# Shaping an antibody against an Enterococcus PcfJ domain-containing protein

The starting design is an antibody Fv modelled against a PcfJ domain-containing protein from Enterococcus, possibly a single domain of it. VL rests mainly on the target's helices, while VH also reaches the neighbouring loops.

Target: MKKLEQEIDEYMFLVPKKLEEIVEEGKNLNHCVGSYVEKHKTGETTIIFMRKKESQDQSLYTIEYKNKHIVQIQGYKNKEVIPEKVREVANKWVKKIS

Starting design: VH: EVKLEESGGGLVQPGGSMKLSCAASGFKLGVHPNDWVRQSPEKGLEWVAEIGNKYDDTAIHYAESVKGRFTVSRDDSKSSVYLQMNSLRAEDTGIYYCSGMQGLYWGQGTLVTVSA VL: QVVLTQSPGIMSASPGEKVTITCSASSSVKYIYWFQQKPGTSPKLWIYSTSILLSGVPARFRGSGSGTSYSLTISRMEAEDAATYYCQQYDSYPYTFGGGTKLEIK

In silico complex, binder last:
């Protein structure tokens, strides 16, 4: 399996290294924090942060990655329509880490 | 379900060596950091070492008390993390736990006794 | 290295009593993690990121604090809460633990 952390176009894909990073992501995007930690705890789904490469400390999109596929991409309040460009970059990421 | 299981503990004389293993099941090892934590009656819980996820090139750290004597490593094909312990001392005696993702997962521990 | 000092080292509490265990850091840390351990078992993560209870932890537990001063509180002691509690920081290596607080039921 190739390195999950990649820079693609204007975005950086980051793997959480600490539980507080998952908590902060959920707070920043107004998501259900407990859901992300529980999914991460089971090892069933990998949580990936998709952020601008020049502002990697700022939450933007959260990816649920399972079995070589993107299960979900969510932005602020999880009701946002994900821009086509964002989905295209995320698909490039999946191909590159395959 | 996620499970960690330590093995390789036992009795060893001072100055001796021992290698501990931590086998993971229910998830892929190497996605999260893995830590070795030991416990003794005198010191309680003591963090020993960490190996980061396989995507983090800066990922290996040791407690000062074990630096130069202990080496942590990972074998992803066996879903295992290892702790090579050399130049063992009486104060290294304790239960050695493998833990993952900052203590989200714990194994059951393996006893290491360093005694003449 | 950050030294975590827990207080008290040992305490007893009656059922229904409020319990407070403290964890003081020698320098400021961003978060404290709390672990519960019963005899003959591995530690269990109990509270993470200072104040968030892991799923399955009873609501009578609370974590709080910031900077150098942190606490774990049980609003009403239950017999099952008798255990040793450890705090840990993950702010900087080495990821030190506190010395533990043994909580006994009267």
């Amino acid at each position: 399996m190739k390195k999950l952390e990649q820079e693609i176009d204007e975005y950086m894909f980051l793997v959480p290294k600490k539980l507080e990073e998952i908590v902060e992501e959920g707070k920043n995007l107004n998501h259900c924090v407990g859901s992300y930690v529980e999914k991460h705890k089971t090892g069933e789904t990998t949580i990936i942060f998709m952020r601008k490469k020049e502002s990697q400390d700022q939450s933007l999109y959260t990816i649920e990655y399972k079995n070589k596929h993107i299960v979900q991409i969510q932005g602020y309040k999880n009701k946002e329509v994900i821009p086509e460009k964002v989905r295209e970059v995320a698909n490039k990421w999946v191909k590159k880490i395959s | 379900e996620v499970k960690l299981e330590e093995s390789g503990g036992g009795l060893v004389q001072p100055g001796g060596s021992m290698k501990l293993s931590c086998a993971a099941s229910g998830f892929k090892l190497g996605v999260h950091p893995n830590d070795w934590v030991r416990q003794s009656p005198e010191k309680g819980l003591e963090w020993v070492a960490e190996i980061g996820n396989k995507y983090d090139d800066t990922a290996i750290h040791y407690a000062e008390s074990v630096k130069g004597r202990f080496t942590v490593s990972r074998d992803d094909s066996k879903s295992s993390v290892y702790l090579q312990m050399n130049s063992l001392r009486a104060e290294d005696t304790g239960i050695y736990y493998c833990s993952g993702m900052q203590g989200l997962y714990w194994g059951q521990g393996t006893l290491v006794t360093v005694s003449a | 290295q950050v030294v975590l000092t827990q207080s008290p080292g040992i305490m007893s509490a009656s059922p229904g009593e409020k319990v407070t265990i403290t964890c003081s850091a020698s320098s400021s840390v961003k978060y404290i993690y709390w672990f519960q351990q019963k005899p003959g078992t591995s530690p269990k993560l109990w509270i993470y990121s200072t104040s968030i209870l892991l799923s399955g932890v009873p609501a009578r537990f609370r974590g709080s604090g910031s900077g150098t001063s942190y606490s774990l509180t049980i609003s009403r002691m239950e017999a099952e809460d008798a255990a040793t509690y450890y705090c840990q920081q993950y702010d900087s290596y080495p990821y030190t633990f506190g010395g533990g607080t043994k909580l006994e039921i009267k």

Numbering is sequential along each chain, and residues without a VH or VL label belong to the target. VL covers the hydrophobic Leu19, Val23 and Val37 and hydrogen-bonds to Glu20 and Glu24. CDR-H3 lies across Lys18, Leu19, His40 and Lys41, and CDR-H2 meets Lys17 and the target's N-terminus. All structures and outcomes are computed rather than measured, with each effect drawn from a comparison of predicted interfaces.

## 1. VH Tyr55His + Asp56Thr

In CDR-H2, VH Tyr55 lies against Met1, Lys3 and Leu4, and VH Asp56 forms a salt bridge with Lys17. What happens with a smaller ring and no negative charge?

Predicted affinity rises, and this candidate becomes the parent sequence. VH His55 hydrogen-bonds to the Leu4 backbone, and VH Thr56 still touches Lys17. The new bond may outweigh the lost salt bridge, though neither mutation is tested alone.

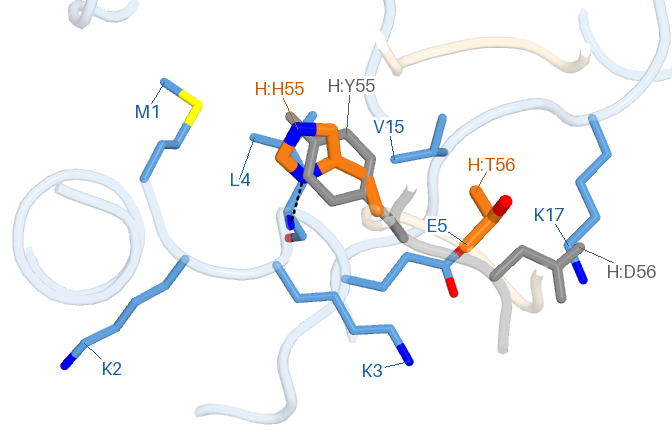
VH Tyr55His + Asp56Thr near Lys3, Leu4 and Lys17, with old side chains gray, new ones orange and target residues blue. Each close-up shows one of several predicted models, with close polar atoms joined by dashes; some don't hold up in repeat predictions, and the text doesn't count them.

## 2. VH Leu104Ile + VL Ser55Lys

VH Leu104 in CDR-H3 contacts Lys41, while VL Ser55 in CDR-L2 only grazes Glu38 and Lys41. Do a shifted branch and a new charge matter?

Predicted binding is essentially unchanged, so the parent sequence stays. VH Ile104 adds Leu19 and VL Lys55 reaches Glu38, but hydrogen bonds to His40 disappear elsewhere, perhaps cancelling the gains.

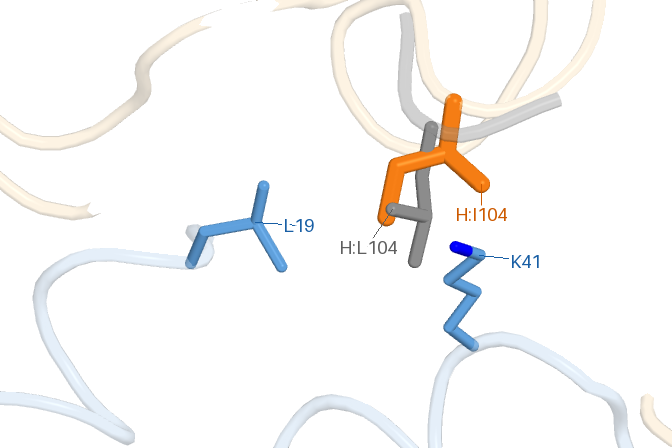
VH Leu104Ile beside Leu19 and Lys41.

## 3. VH Val31His + Asn53Ile

VH Val31 in CDR-H1 touches Leu4, and VH Asn53 in CDR-H2 has no steady partner. What if the first turns polar and the second hydrophobic?

The candidate is expected to be a stronger binder and is carried forward. VH His31 keeps Leu4, and VH Ile53 settles against Glu5, Val15 and Lys17. VH Thr56 gains a hydrogen bond to Lys3 as VH His55 releases Leu4. The added packing plausibly helps, but the credit belongs to the pair.

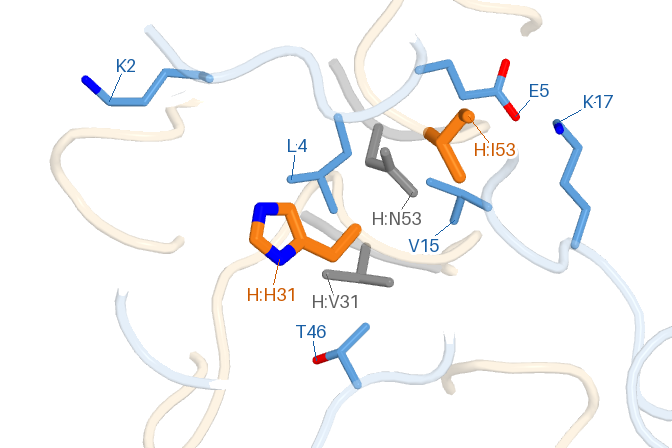
VH Val31His + Asn53Ile with Leu4, Glu5, Val15 and Lys17.

## 4. VL Tyr33Pro + Tyr48Gly

VL Tyr33 in CDR-L1 touches Leu19 and hydrogen-bonds to Glu20, while the framework's VL Tyr48 covers Leu19, Val23 and Val37. How does the design fare without these rings?

It ranks far lower and is dropped. No reliable pose emerges, so new contacts are unknown, but stripping the cover from the hydrophobic patch is a likely cause.

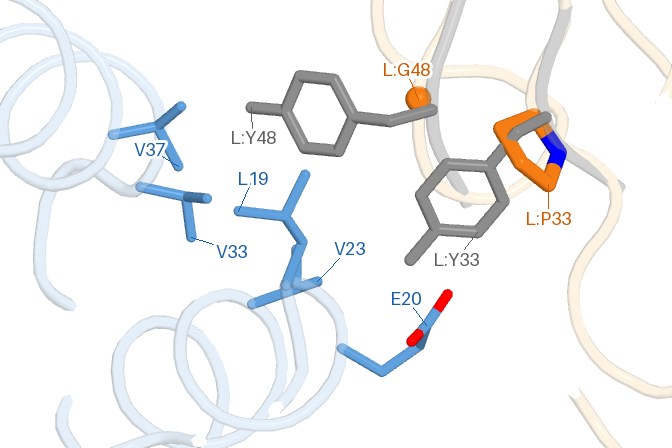
VL Tyr33Pro + Tyr48Gly laid onto the parent's pose, near Leu19, Glu20, Val23 and Val37.

## 5. VL Leu54Pro + Tyr95Gln

VL Leu54 in CDR-L2 leans on Lys41, and VL Tyr95 in CDR-L3 brushes Lys18. What do proline and glutamine do here?

Predicted affinity falls sharply, and the parent sequence stands. The complex cannot be placed with confidence. Such modest contacts hardly explain the loss, so the mutations may disturb loop shape or chain pairing.

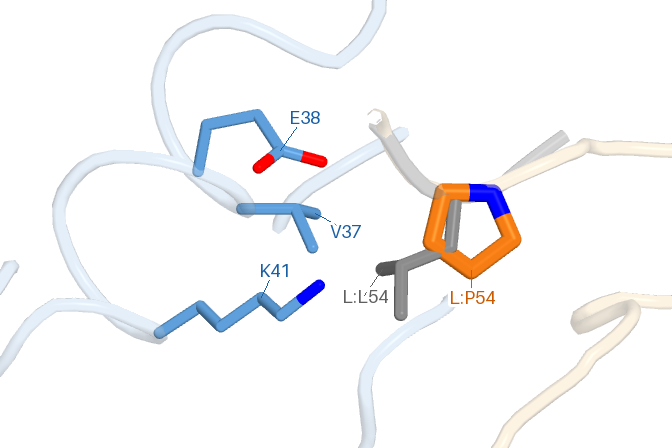
VL Leu54Pro near Val37, Glu38 and Lys41.

## 6. VL Ser49Thr

VL Ser49 in CDR-L2 scarcely reaches Glu20 and Val23. Does an extra methyl group register?

Predicted binding is improved, and the mutation is kept. VL Thr49 now rests on both residues, probably filling a small gap beside the helix. Elsewhere, VL Lys30 gains a salt bridge with Glu24, and VH Gln102 packs against Leu19.

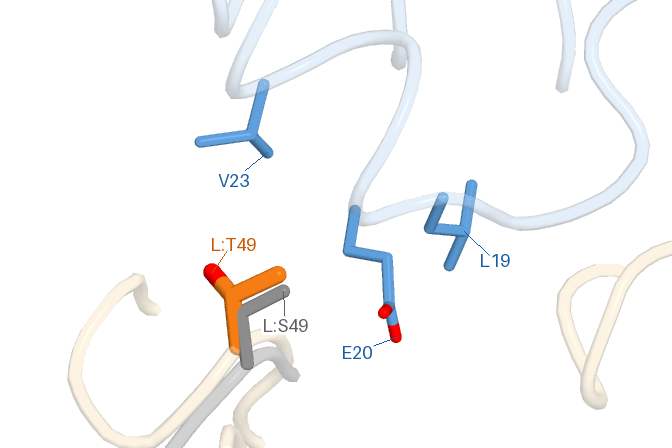
VL Ser49Thr beside Leu19, Glu20 and Val23.

## 7. VH His55Tyr

VH His55 now sits against Glu5. What does restoring the original tyrosine do?

This candidate ranks lower and is set aside. VH Tyr55 touches Lys3 instead, while packing is lost between VH Lys54 and Lys2 and between VH Gln102 and Leu19. The larger ring seems to fit this particular arrangement less well.

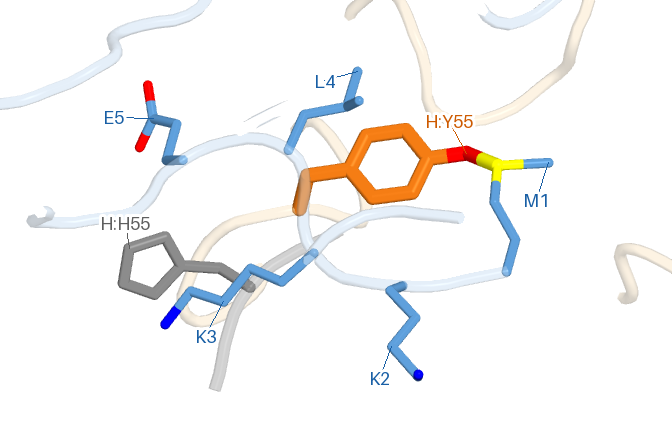
VH His55Tyr beside target residues Met1 to Glu5.

## 8. VL Tyr48Asp

VL Tyr48 still spans Leu19, Val23 and Val37. What follows from putting aspartate there?

Predicted binding is greatly reduced, and the mutation is discarded. There is no trustworthy pose to inspect, but a short, charged side chain would cover little of this patch and be costly to bury.

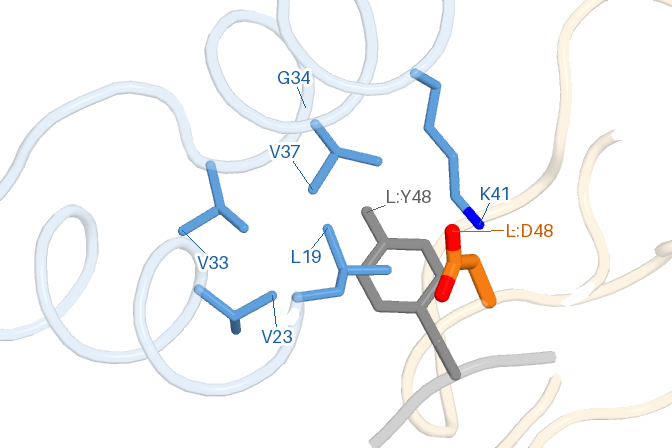
VL Tyr48Asp with Leu19, Val23 and Val37.

## 9. VH Pro33Lys + His55Tyr

VH Pro33 in CDR-H1 rests on Lys17, and VH His55 on Glu5. How do lysine and tyrosine behave together?

The result is expected to be a much weaker binder and is not kept. VH Lys33 still meets Lys17 and VH Tyr55 reaches Met1 and Lys3, but neighbouring CDR-H2 contacts are lost. The drop exceeds that for tyrosine alone, implicating the lysine, perhaps through charge repulsion or lost loop rigidity.

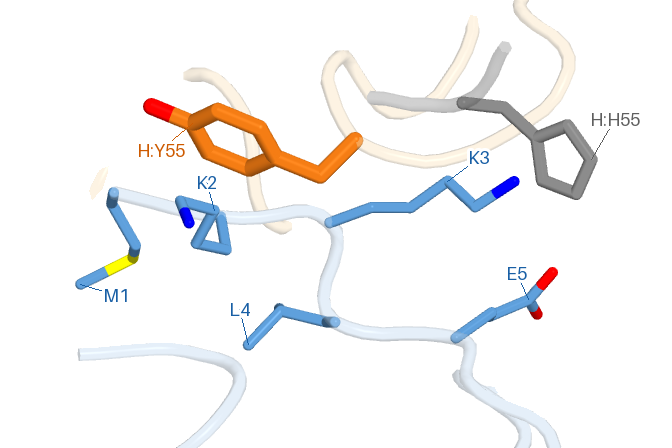
VH His55Tyr near Met1, Lys3 and Glu5.

## 10. VH His55Tyr + Leu104Ile

VH His55 contacts Glu5, and VH Leu104 now touches both Leu19 and Lys41. What if the tyrosine arrives with isoleucine?

Predicted affinity rises, giving a new parent sequence. The pose shifts: VH Tyr55 packs against Leu4 and Val15 and makes a backbone-to-backbone hydrogen bond with Leu4. VH His31 leaves Leu4 to bond with His40, and VH Phe27 reaches Thr42. VH Ile104 keeps the same partners, yet it is the only difference from candidate 7, so its shape may favor a seating that suits the tyrosine.

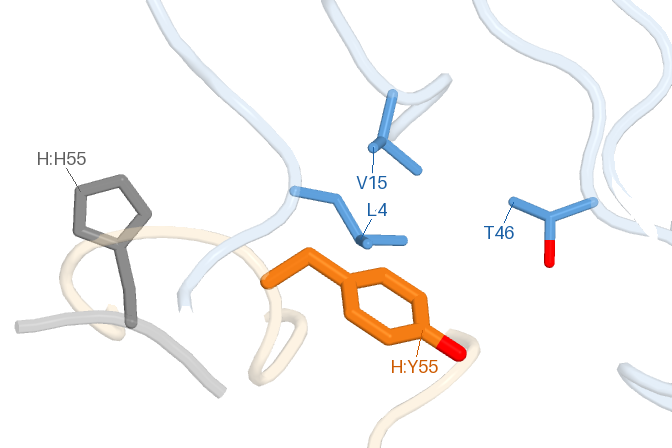
VH His55Tyr near Leu4 and Val15, with the old binder laid onto the new pose.

## 11. VH Pro33Lys + VL Ile52Val

VH Pro33 now only skims Lys17, while VL Ile52 in CDR-L2 touches Val23. What comes of lengthening one and trimming the other?

The candidate ranks far lower, leaving the parent sequence in place. VH Lys33 lies against Lys17, VL Val52 loses Val23, and CDR-H1 contacts with His40 and Thr42 break. Both the adjacent positive charges and the lost packing could contribute.

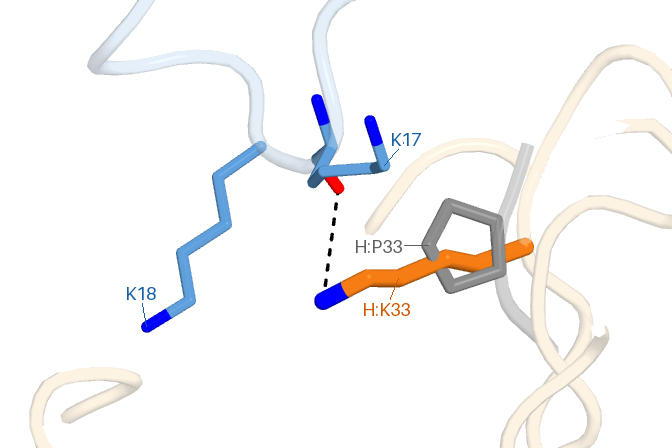
VH Pro33Lys beside Lys17 and Lys18.

## 12. VH Pro33Lys + Gln102Asp

VH Pro33 grazes Lys17, and VH Gln102 in CDR-H3 touches Lys18 and Leu19, bonding to the latter's backbone. What happens when an acid accompanies the lysine?

Predicted affinity falls steeply, and neither mutation is retained. VH Asp102 preserves the glutamine's contacts, while VH Lys33 hardly reaches Lys17 and Lys18. Contacts with His40 and Thr42 again vanish, suggesting a disturbed CDR-H1.

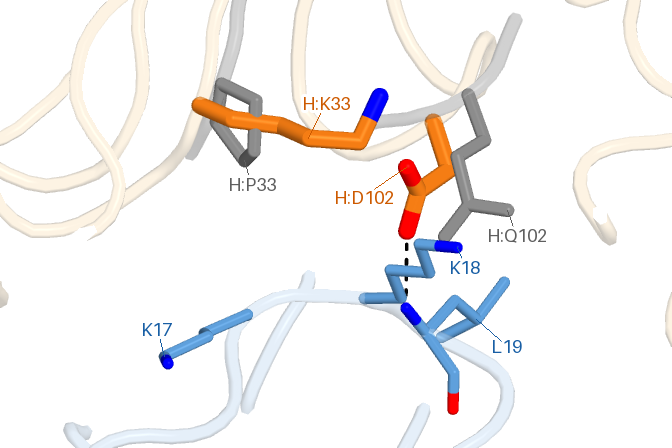
VH Pro33Lys + Gln102Asp with Lys17, Lys18 and Leu19.

## 13. VH Lys28Arg + VL Tyr90His

VH Lys28 in CDR-H1 touches Gly43, and VL Tyr90 in CDR-L3 bonds through its backbone to Lys18. Where do arginine and histidine lead?

Predicted binding is reduced, so the parent sequence remains. VH Arg28 adds hydrogen bonds to the Thr42 and Gly43 backbones, and VL His90 keeps its bond. However, VH Met101 and VH Gln102 stop packing against Leu19, which may cost more than the new bonds return.

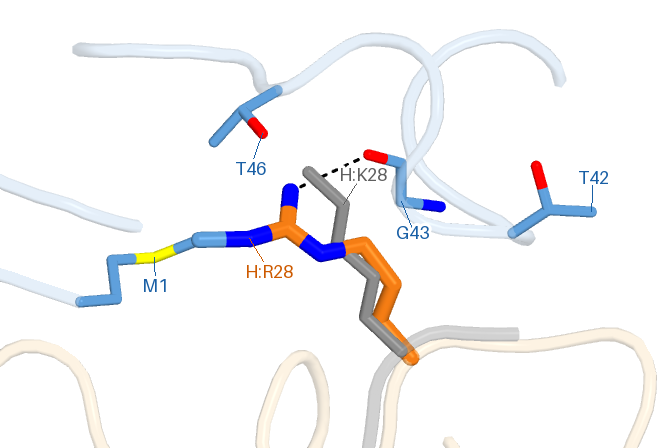
VH Lys28Arg near Thr42, Gly43 and Thr46.

## 14. VH Gly26Pro + Pro33Leu

VH Gly26 lightly touches Thr42, as VH Pro33 does Lys17. What is the effect of relocating CDR-H1's proline?

This is expected to be a weaker binder and is left behind. Neither new residue holds a steady contact, VH Phe27 loses Thr42, and VH His31 loses its bond to the His40 backbone. An altered loop shape is a plausible reason.

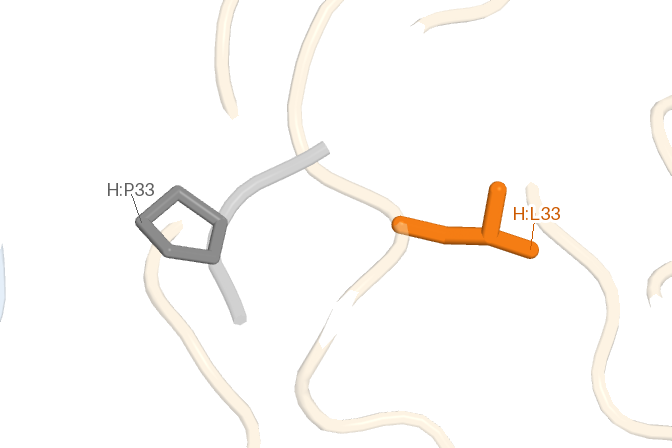
VH Pro33Leu, with the old binder laid onto the new pose and no target residue close enough to draw.

## 15. VL Tyr48Phe + Ser55Ala

VL Tyr48 covers Leu19, Val23 and Val37, and VL Ser55 just brushes Glu38. What if each loses its hydroxyl?

The candidate ranks lower and is not adopted. Both residues keep their partners, so the contacts do not explain the result.

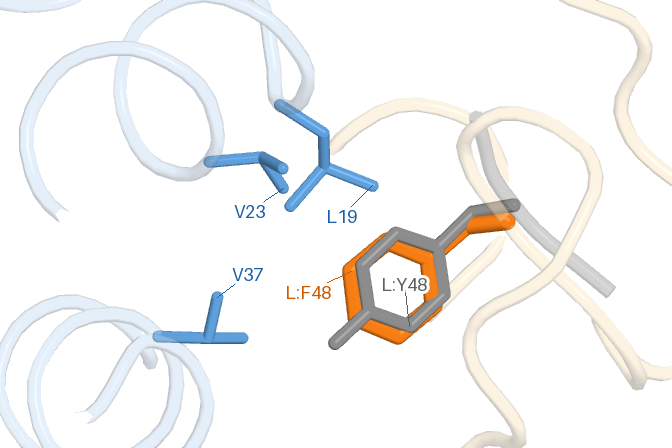
VL Tyr48Phe against Leu19, Val23 and Val37.

## What this target wants

Candidate 10 is the best design overall and ranks far higher than the start. It carries VH Val31His + Asn53Ile + Asp56Thr + Leu104Ile and VL Ser49Thr, with VH Tyr55 restored.

Final design: VH: EVKLEESGGGLVQPGGSMKLSCAASGFKLGHHPNDWVRQSPEKGLEWVAEIGIKYTDTAIHYAESVKGRFTVSRDDSKSSVYLQMNSLRAEDTGIYYCSGMQGIYWGQGTLVTVSA VL: QVVLTQSPGIMSASPGEKVTITCSASSSVKYIYWFQQKPGTSPKLWIYTTSILLSGVPARFRGSGSGTSYSLTISRMEAEDAATYYCQQYDSYPYTFGGGTKLEIK

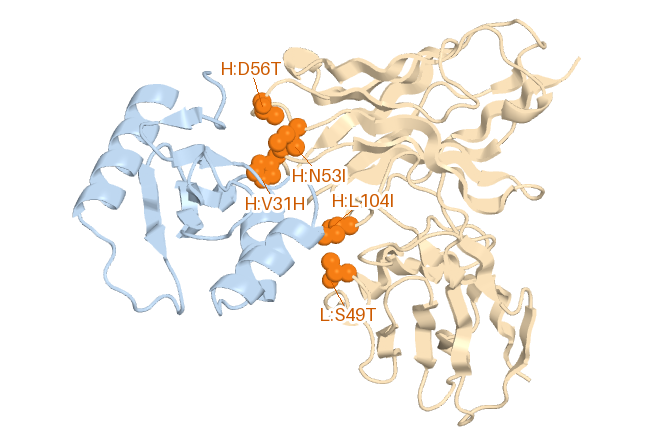
The final complex, with the target pale blue, the binder pale orange and side chains that differ from the start as orange spheres.

The predictions favor uncharged, closely fitting cover over Leu19, Val23 and Val37, supplied by the aromatic VL Tyr48 and the branched VL Thr49, VL Ile52 and VH Ile104. Beside that patch, Glu20 and Glu24 take hydrogen bonds from VL Tyr33 and VL Tyr31, with VL Lys30 adding a positive charge.

Toward the target's N-terminus, they favor hydrophobic VH Ile53 with small, polar VH Thr56, and VH Tyr55 when VH Ile104 accompanies it. Around His40 and Lys41, the preferred design uses rings that both pack and hydrogen-bond: VH His31, VH His32 and VH Tyr105.

The predictions argue against a small or acidic replacement for VL Tyr48, and against trading Leu19 packing for peripheral hydrogen bonds. Although the evidence comes from paired mutations, they also disfavor new prolines in the contacting loops and the replacement of VH Pro33, especially by a lysine facing Lys17 and Lys18.